# Fitting a nanobody to a single-stranded DNA-binding protein

The starting design is a 115-residue nanobody that rests all three CDR loops, and some framework, against a single-stranded DNA-binding protein from Streptomycetaceae. Every structure and binding outcome here is computed, and none comes from an experiment.

Target: MAVNGTQVTVIGNVATEVTYALTPGGVPVANFRLASTERRFDRAREVWVDGETQWLTVTAWRSLAGHLIDSLAKGDPVVVSGRLRVREWAEGEVKRSRVEIDARSVGHDLSRGTSRFSWAAGGRGGVPEEAGGGAGVAFGEAVPGWIVDALRGRRAAAGGDGPAAEGESGGDT

Starting design: QLQLVESGGGLVQAGGSMRLSCAASRNIEDYEMGWHRQAPGKQRELVAKIFGLNITYADSVKGRFTISRDNTKNTVYLQMNSLKVEDTAVYYCAAVDAETESKYWGQGTQVTVSS

A model of the two together, with the target as the first chain:
Amino acid sequence: MAVNGTQVTVIGNVATEVTYALTPGGVPVANFRLASTERRFDRAREVWVDGETQWLTVTAWRSLAGHLIDSLAKGDPVVVSGRLRVREWAEGEVKRSRVEIDARSVGHDLSRGTSRFSWAAGGRGGVPEEAGGGAGVAFGEAVPGWIVDALRGRRAAAGGDGPAAEGESGGDT
Amino acid sequence: QLQLVESGGGLVQAGGSMRLSCAASRNIEDYEMGWHRQAPGKQRELVAKIFGLNITYADSVKGRFTISRDNTKNTVYLQMNSLKVEDTAVYYCAAVDAETESKYWGQGTQVTVSS
């Protein structure tokens, strides 16, 4: 029976190196282990109790896979959103289970530190399409003008020759 | 296959300090390392754990105990200050492999805090 997938958001740390591969069909895939440890407040006892670490495998496909390998390192604090999968099997008399997430989105957890963002290579908006349609040219992936203006302001403020216009509105690291 | 050996336990007066060590038989960088304790007649409880830069302490020891690691020596430490009689227990070193989730335990070291 087909059932809607369980959508989850998990906060934790990258616990292993991100692996990257192509399937036999040429589809990019990346994987890493995620460690999520929660402290829970026990209201009846008015104390924080230890949470056991939850270990999950995060899987990402296609462009997200490439962005992960370029962006994440072991130890990085992250937020992962995606579809939850729990695999169960038996090894003799021992039941095994593995929690996995098919990731739709992954980002650094900025409550724990800073991150530097770069738009995808060759897909940066505001650049007119080049003749020839190379992989670095984004057909239909135009970046909104207000984002282009914000990026221009950030570049000028970060060390351009002349003073930047007062248009930078994004965060600064 | 990962072996853990605790040392540094013994008798100490309340208010005193003690440092426990846990030597691992191989590199521990990719393990969640931790200390647990079990007092007589009680369940084993987490004291502290460390994985990368993440450190967790039980509320009962926060501010008094410090976990640290030295990956070059494959060793994890538990510095215990301001010891209380309630800290008397067998202390166990533990490791969890991040890739496989396999758990490993040491044999434990006794800590006795006298009043």

Numbering runs sequentially along each chain, without an antibody scheme. The binder's Glu32, Val96, Ala98 and Glu101 gather around target Trp55. Salt bridges join binder Glu101 to target Arg33 and Arg98, and binder Asp30 to target Lys74. Each step makes one mutation in the best design so far and is compared with that design.

## E101I

Could you say whether the E101I variant loses or gains affinity? It loses a great deal of predicted affinity.

In CDR3, Glu101 lies against target Arg33 and Trp55 while pairing with both arginines. Isoleucine cannot form salt bridges, which may be why the variant has no reliable placement on the target.

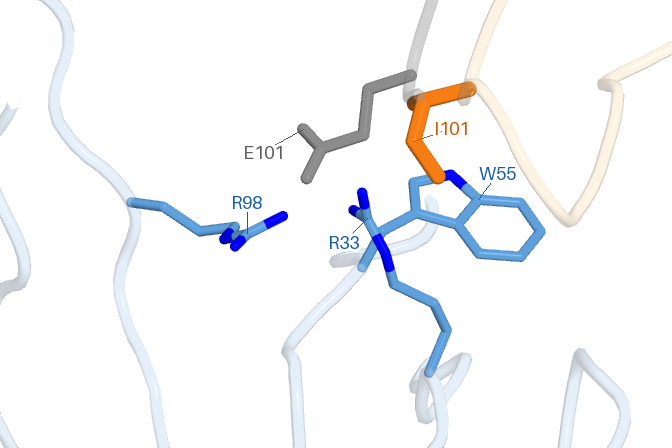
E101I beside target Arg33, Trp55 and Arg98, with the old side chain gray, the new one orange and target residues blue. Throughout, dashed lines are the polar contacts of just the one model drawn; only those that persist from model to model count as bonds in the text.

## Y57W

With Y57W, is binding tightened or loosened? Loosened, by the look of the prediction.

Tyr57 in CDR2 only grazes target Asp50, yet with tryptophan the binding arrangement becomes uncertain. So light a contact does not explain the loss.

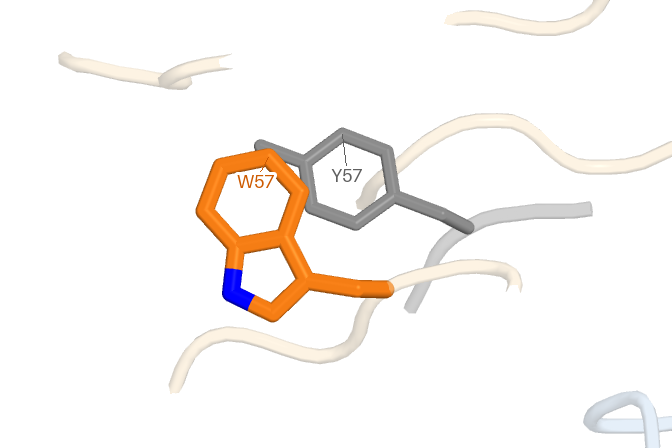
Y57W, with no target residue near enough to draw.

## F51L

Does binding survive F51L intact? Yes, and it is predicted to improve.

Phe51 in CDR2 rests on target Ala15 and Ala35, whereas leucine meets Ala15 and Lys74. Elsewhere, binder Glu29 gains a backbone hydrogen bond to target Lys74, and CDR3 gains packing against target Ala15 and Arg33, although binder Glu32 and Lys49 lose hydrogen bonds. The smaller side chain may let the loops settle more snugly. F51L is carried forward.

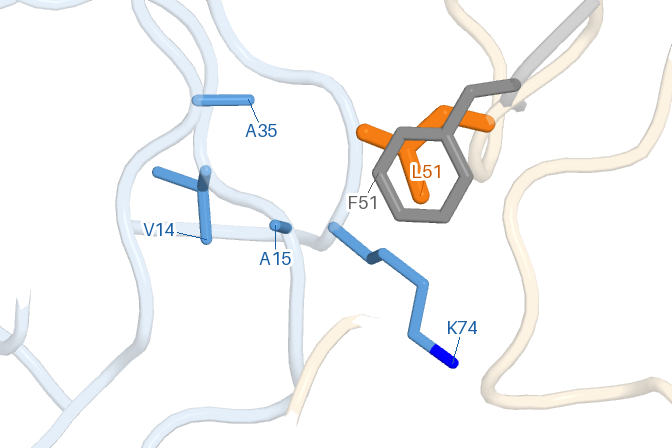
F51L with target Val14, Ala15, Ala35 and Lys74.

## E29D

Does E29D disrupt association with the target? No, modelled association is about the same.

Glu29 in CDR1 sits near the like charge of target Glu17. Aspartate avoids that neighbor and keeps the backbone hydrogen bond to target Lys74, so the repulsion probably costs little. Glu29 stays.

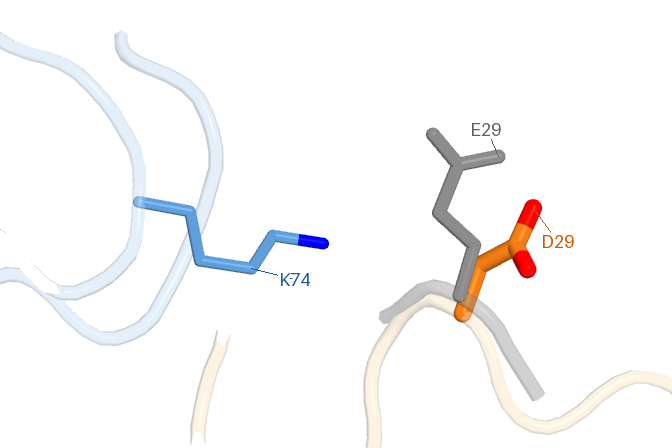
E29D beside target Lys74.

## A98G

Would A98G tighten or loosen the grip on the target? Loosen it sharply, the prediction says.

Ala98 in CDR3 touches target Ala15 and Trp55 and makes a backbone hydrogen bond to Arg33. With glycine, no convincing complex emerges. Losing the methyl group probably both removes packing and makes the loop more flexible.

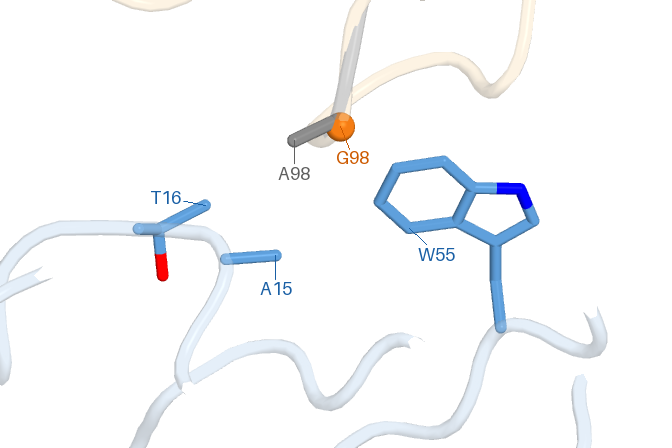
A98G among target Ala15, Thr16 and Trp55.

## E101L

True or false: with E101L, the binder no longer binds as well as the best design so far. True, it is predicted to bind far less well.

Binder Glu101 now pairs with target Arg33 and leans on Trp55. Leucine could in principle cover the ring, but the variant finds no dependable position, suggesting that the charge matters.

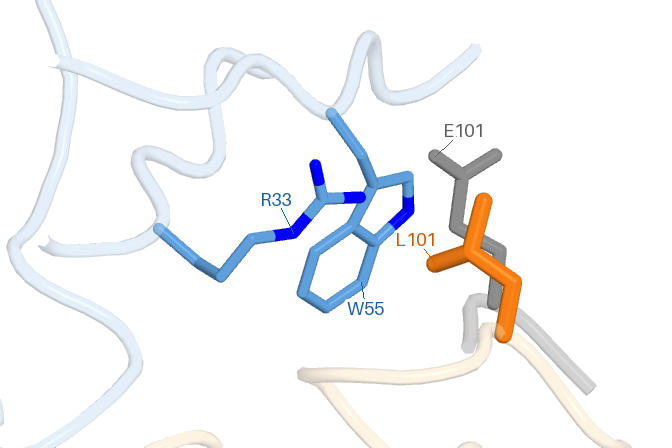
E101L with target Arg33 and Trp55.

## D30V

Can you tell whether the D30V variant loses or gains affinity? It loses computed affinity.

Asp30 in CDR1 forms a salt bridge with target Lys74, while valine makes no lasting contact. Binder Glu29 also lets go of that lysine, and Glu99 trades target Arg33 and Arg98 for Thr16. The charge pair seems to anchor CDR1.

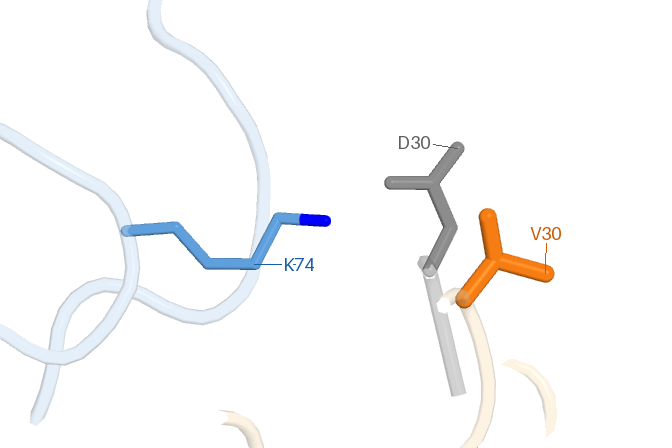
D30V beside target Lys74.

## A98P

With A98P, is binding tightened or loosened? Tightened, going by the model.

Proline keeps alanine's contacts with target Ala15, Trp55 and Arg33 and adds Thr16. Binder Glu99 also reaches Thr16, giving up packing with target Arg33 and a salt bridge with target Arg98. Proline's ring plausibly fills more space while stiffening the loop. A98P joins F51L.

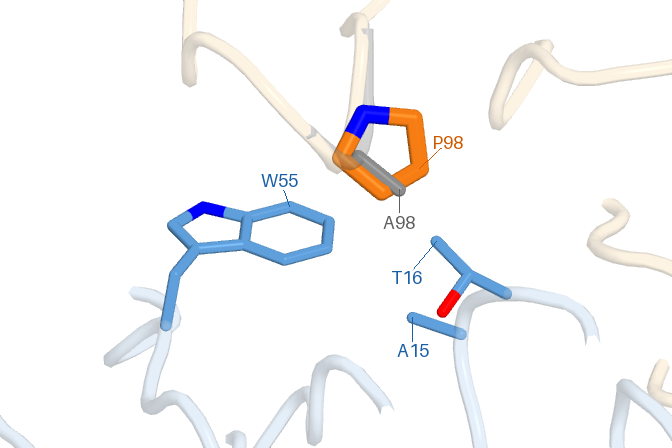
A98P among target Ala15, Thr16 and Trp55.

## E32D

Does binding survive E32D intact? No, it is predicted to weaken.

Glu32 in CDR1 lies against target Trp55, which the shorter aspartate hardly reaches. The binder shifts, and its Asn54 loses a hydrogen bond to target Arg112. Since the charge is unchanged, length appears to be what counts.

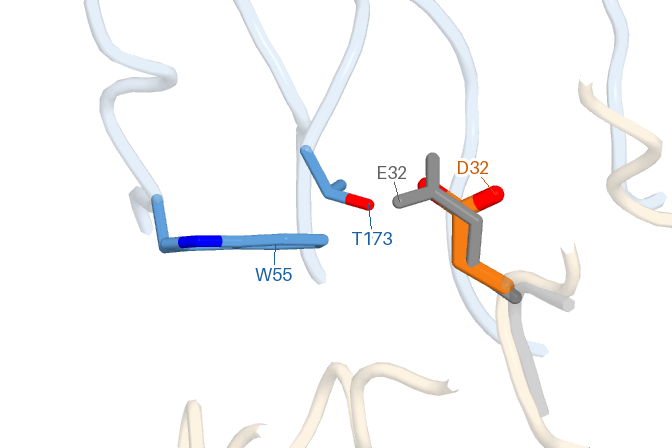
E32D with target Trp55 and Thr173.

## P98F

Does P98F disrupt association with the target? Yes, modelled association is badly disrupted.

Binder Pro98 nestles among target Ala15, Thr16 and Trp55, and with phenylalanine the nanobody cannot be placed reliably. Taken with glycine and alanine, this suggests a small hollow that rewards filling but cannot take an aromatic ring.

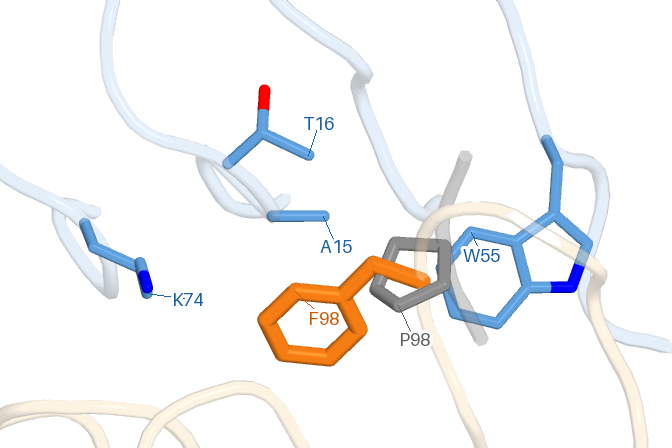
P98F with target Ala15, Thr16, Trp55 and Lys74.

## K49G

Would K49G tighten or loosen the grip? It is expected to loosen it greatly.

In the best design so far, Lys49 of CDR2 hydrogen-bonds to target Thr37. Glycine has no side chain to span that gap, a possible reason why no clear binding mode remains.

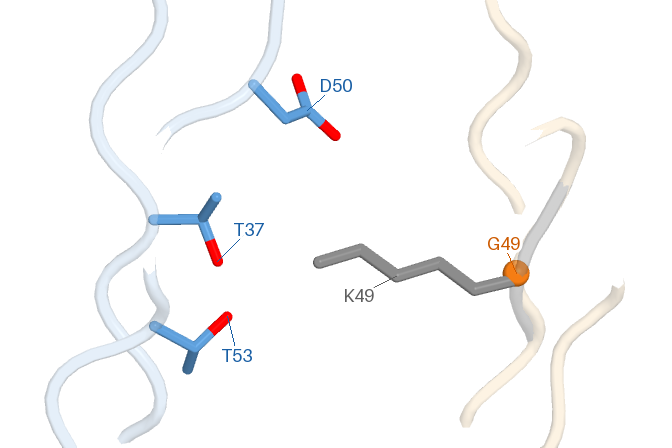
K49G laid onto the earlier design's pose, with target Thr37, Asp50 and Thr53.

## V96L

True or false: with V96L, the binder no longer binds as well as the best design so far. True, predicted binding is far weaker.

Valine and leucine at this CDR3 position both press against target Trp55, so the contacts do not explain the drop. Perhaps valine's shorter, beta-branched shape fits better.

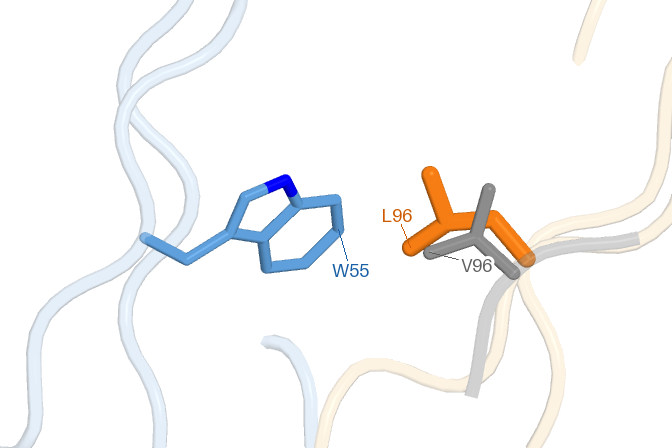
V96L beside target Trp55.

## K49V

Would you say the K49V variant loses or gains affinity? It loses heavily in the prediction.

Valine's side chain cannot replace the hydrogen bond from binder Lys49 to target Thr37, and the complex is again poorly defined. Both replacements point to a need for lysine's long reach, its charged tip or both.

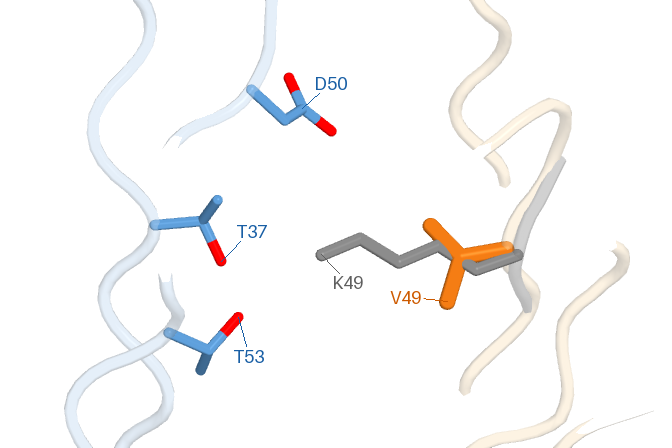
K49V laid onto the earlier design's pose, with target Thr37, Asp50 and Thr53.

## L53R

With L53R, is binding tightened or loosened? Tightened, as computed.

Leu53 in CDR2 merely brushes target Lys74. Arginine forms a salt bridge with target Asp76, and its backbone hydrogen-bonds to that of Lys74. A long, positive side chain seems to put an underused position to work. L53R is kept.

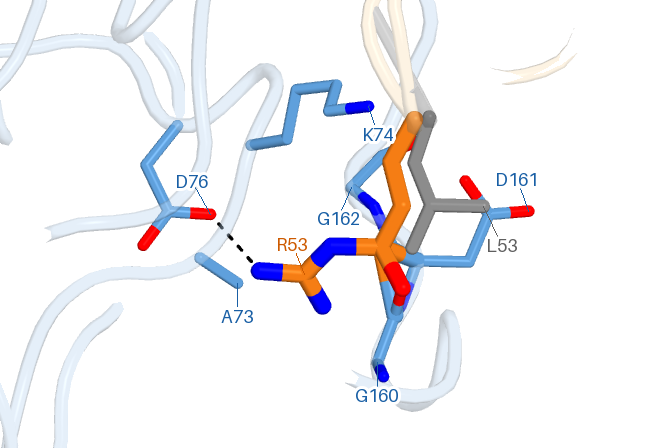
L53R, with the old binder laid onto the new pose, near target residues including Ala73, Lys74 and Asp76.

## E101W

Does binding survive E101W intact? No, it is predicted to weaken severely.

Binder Glu101 still holds target Arg33 and touches Trp55. Tryptophan might conceivably stack on either, yet no trustworthy arrangement appears. As with isoleucine and leucine, the missing negative charge is the likely cause.

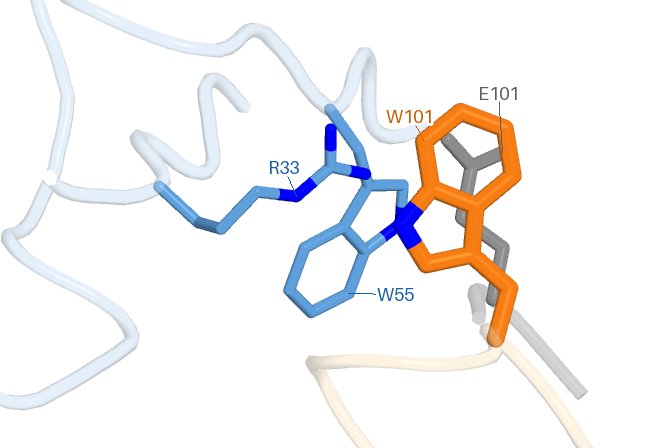
E101W with target Arg33 and Trp55.

## The design with F51L, A98P and L53R

The best design overall carries F51L, A98P and L53R. Its predicted binding is far better than the start's, and its interface is modelled with moderate confidence.

Final design: QLQLVESGGGLVQAGGSMRLSCAASRNIEDYEMGWHRQAPGKQRELVAKILGRNITYADSVKGRFTISRDNTKNTVYLQMNSLKVEDTAVYYCAAVDPETESKYWGQGTQVTVSS

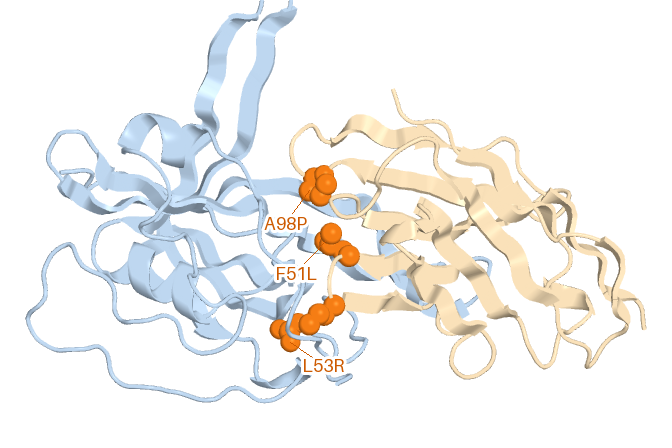
The final complex, with the target pale blue, the binder pale orange and the side chains changed by F51L, L53R and A98P as orange spheres.

## What this target wants

Around target Trp55, the predictions favor closely sized binder side chains: valine at 96, compact proline at 98 and the full length of glutamate at 32. Beside target Ala15, they prefer leucine to phenylalanine at binder position 51.

They also favor matched polar partners: binder Glu101 for target Arg33, Asp30 for target Lys74, Arg53 for target Asp76 and Lys49 for target Thr37. Binder position 29 accepts either acidic residue.

In the binder, the predictions argue against hydrophobic replacements at 30, 49 and 101, glycine at 49 or 98, and extra bulk in the form of Trp57, Leu96 or Phe98.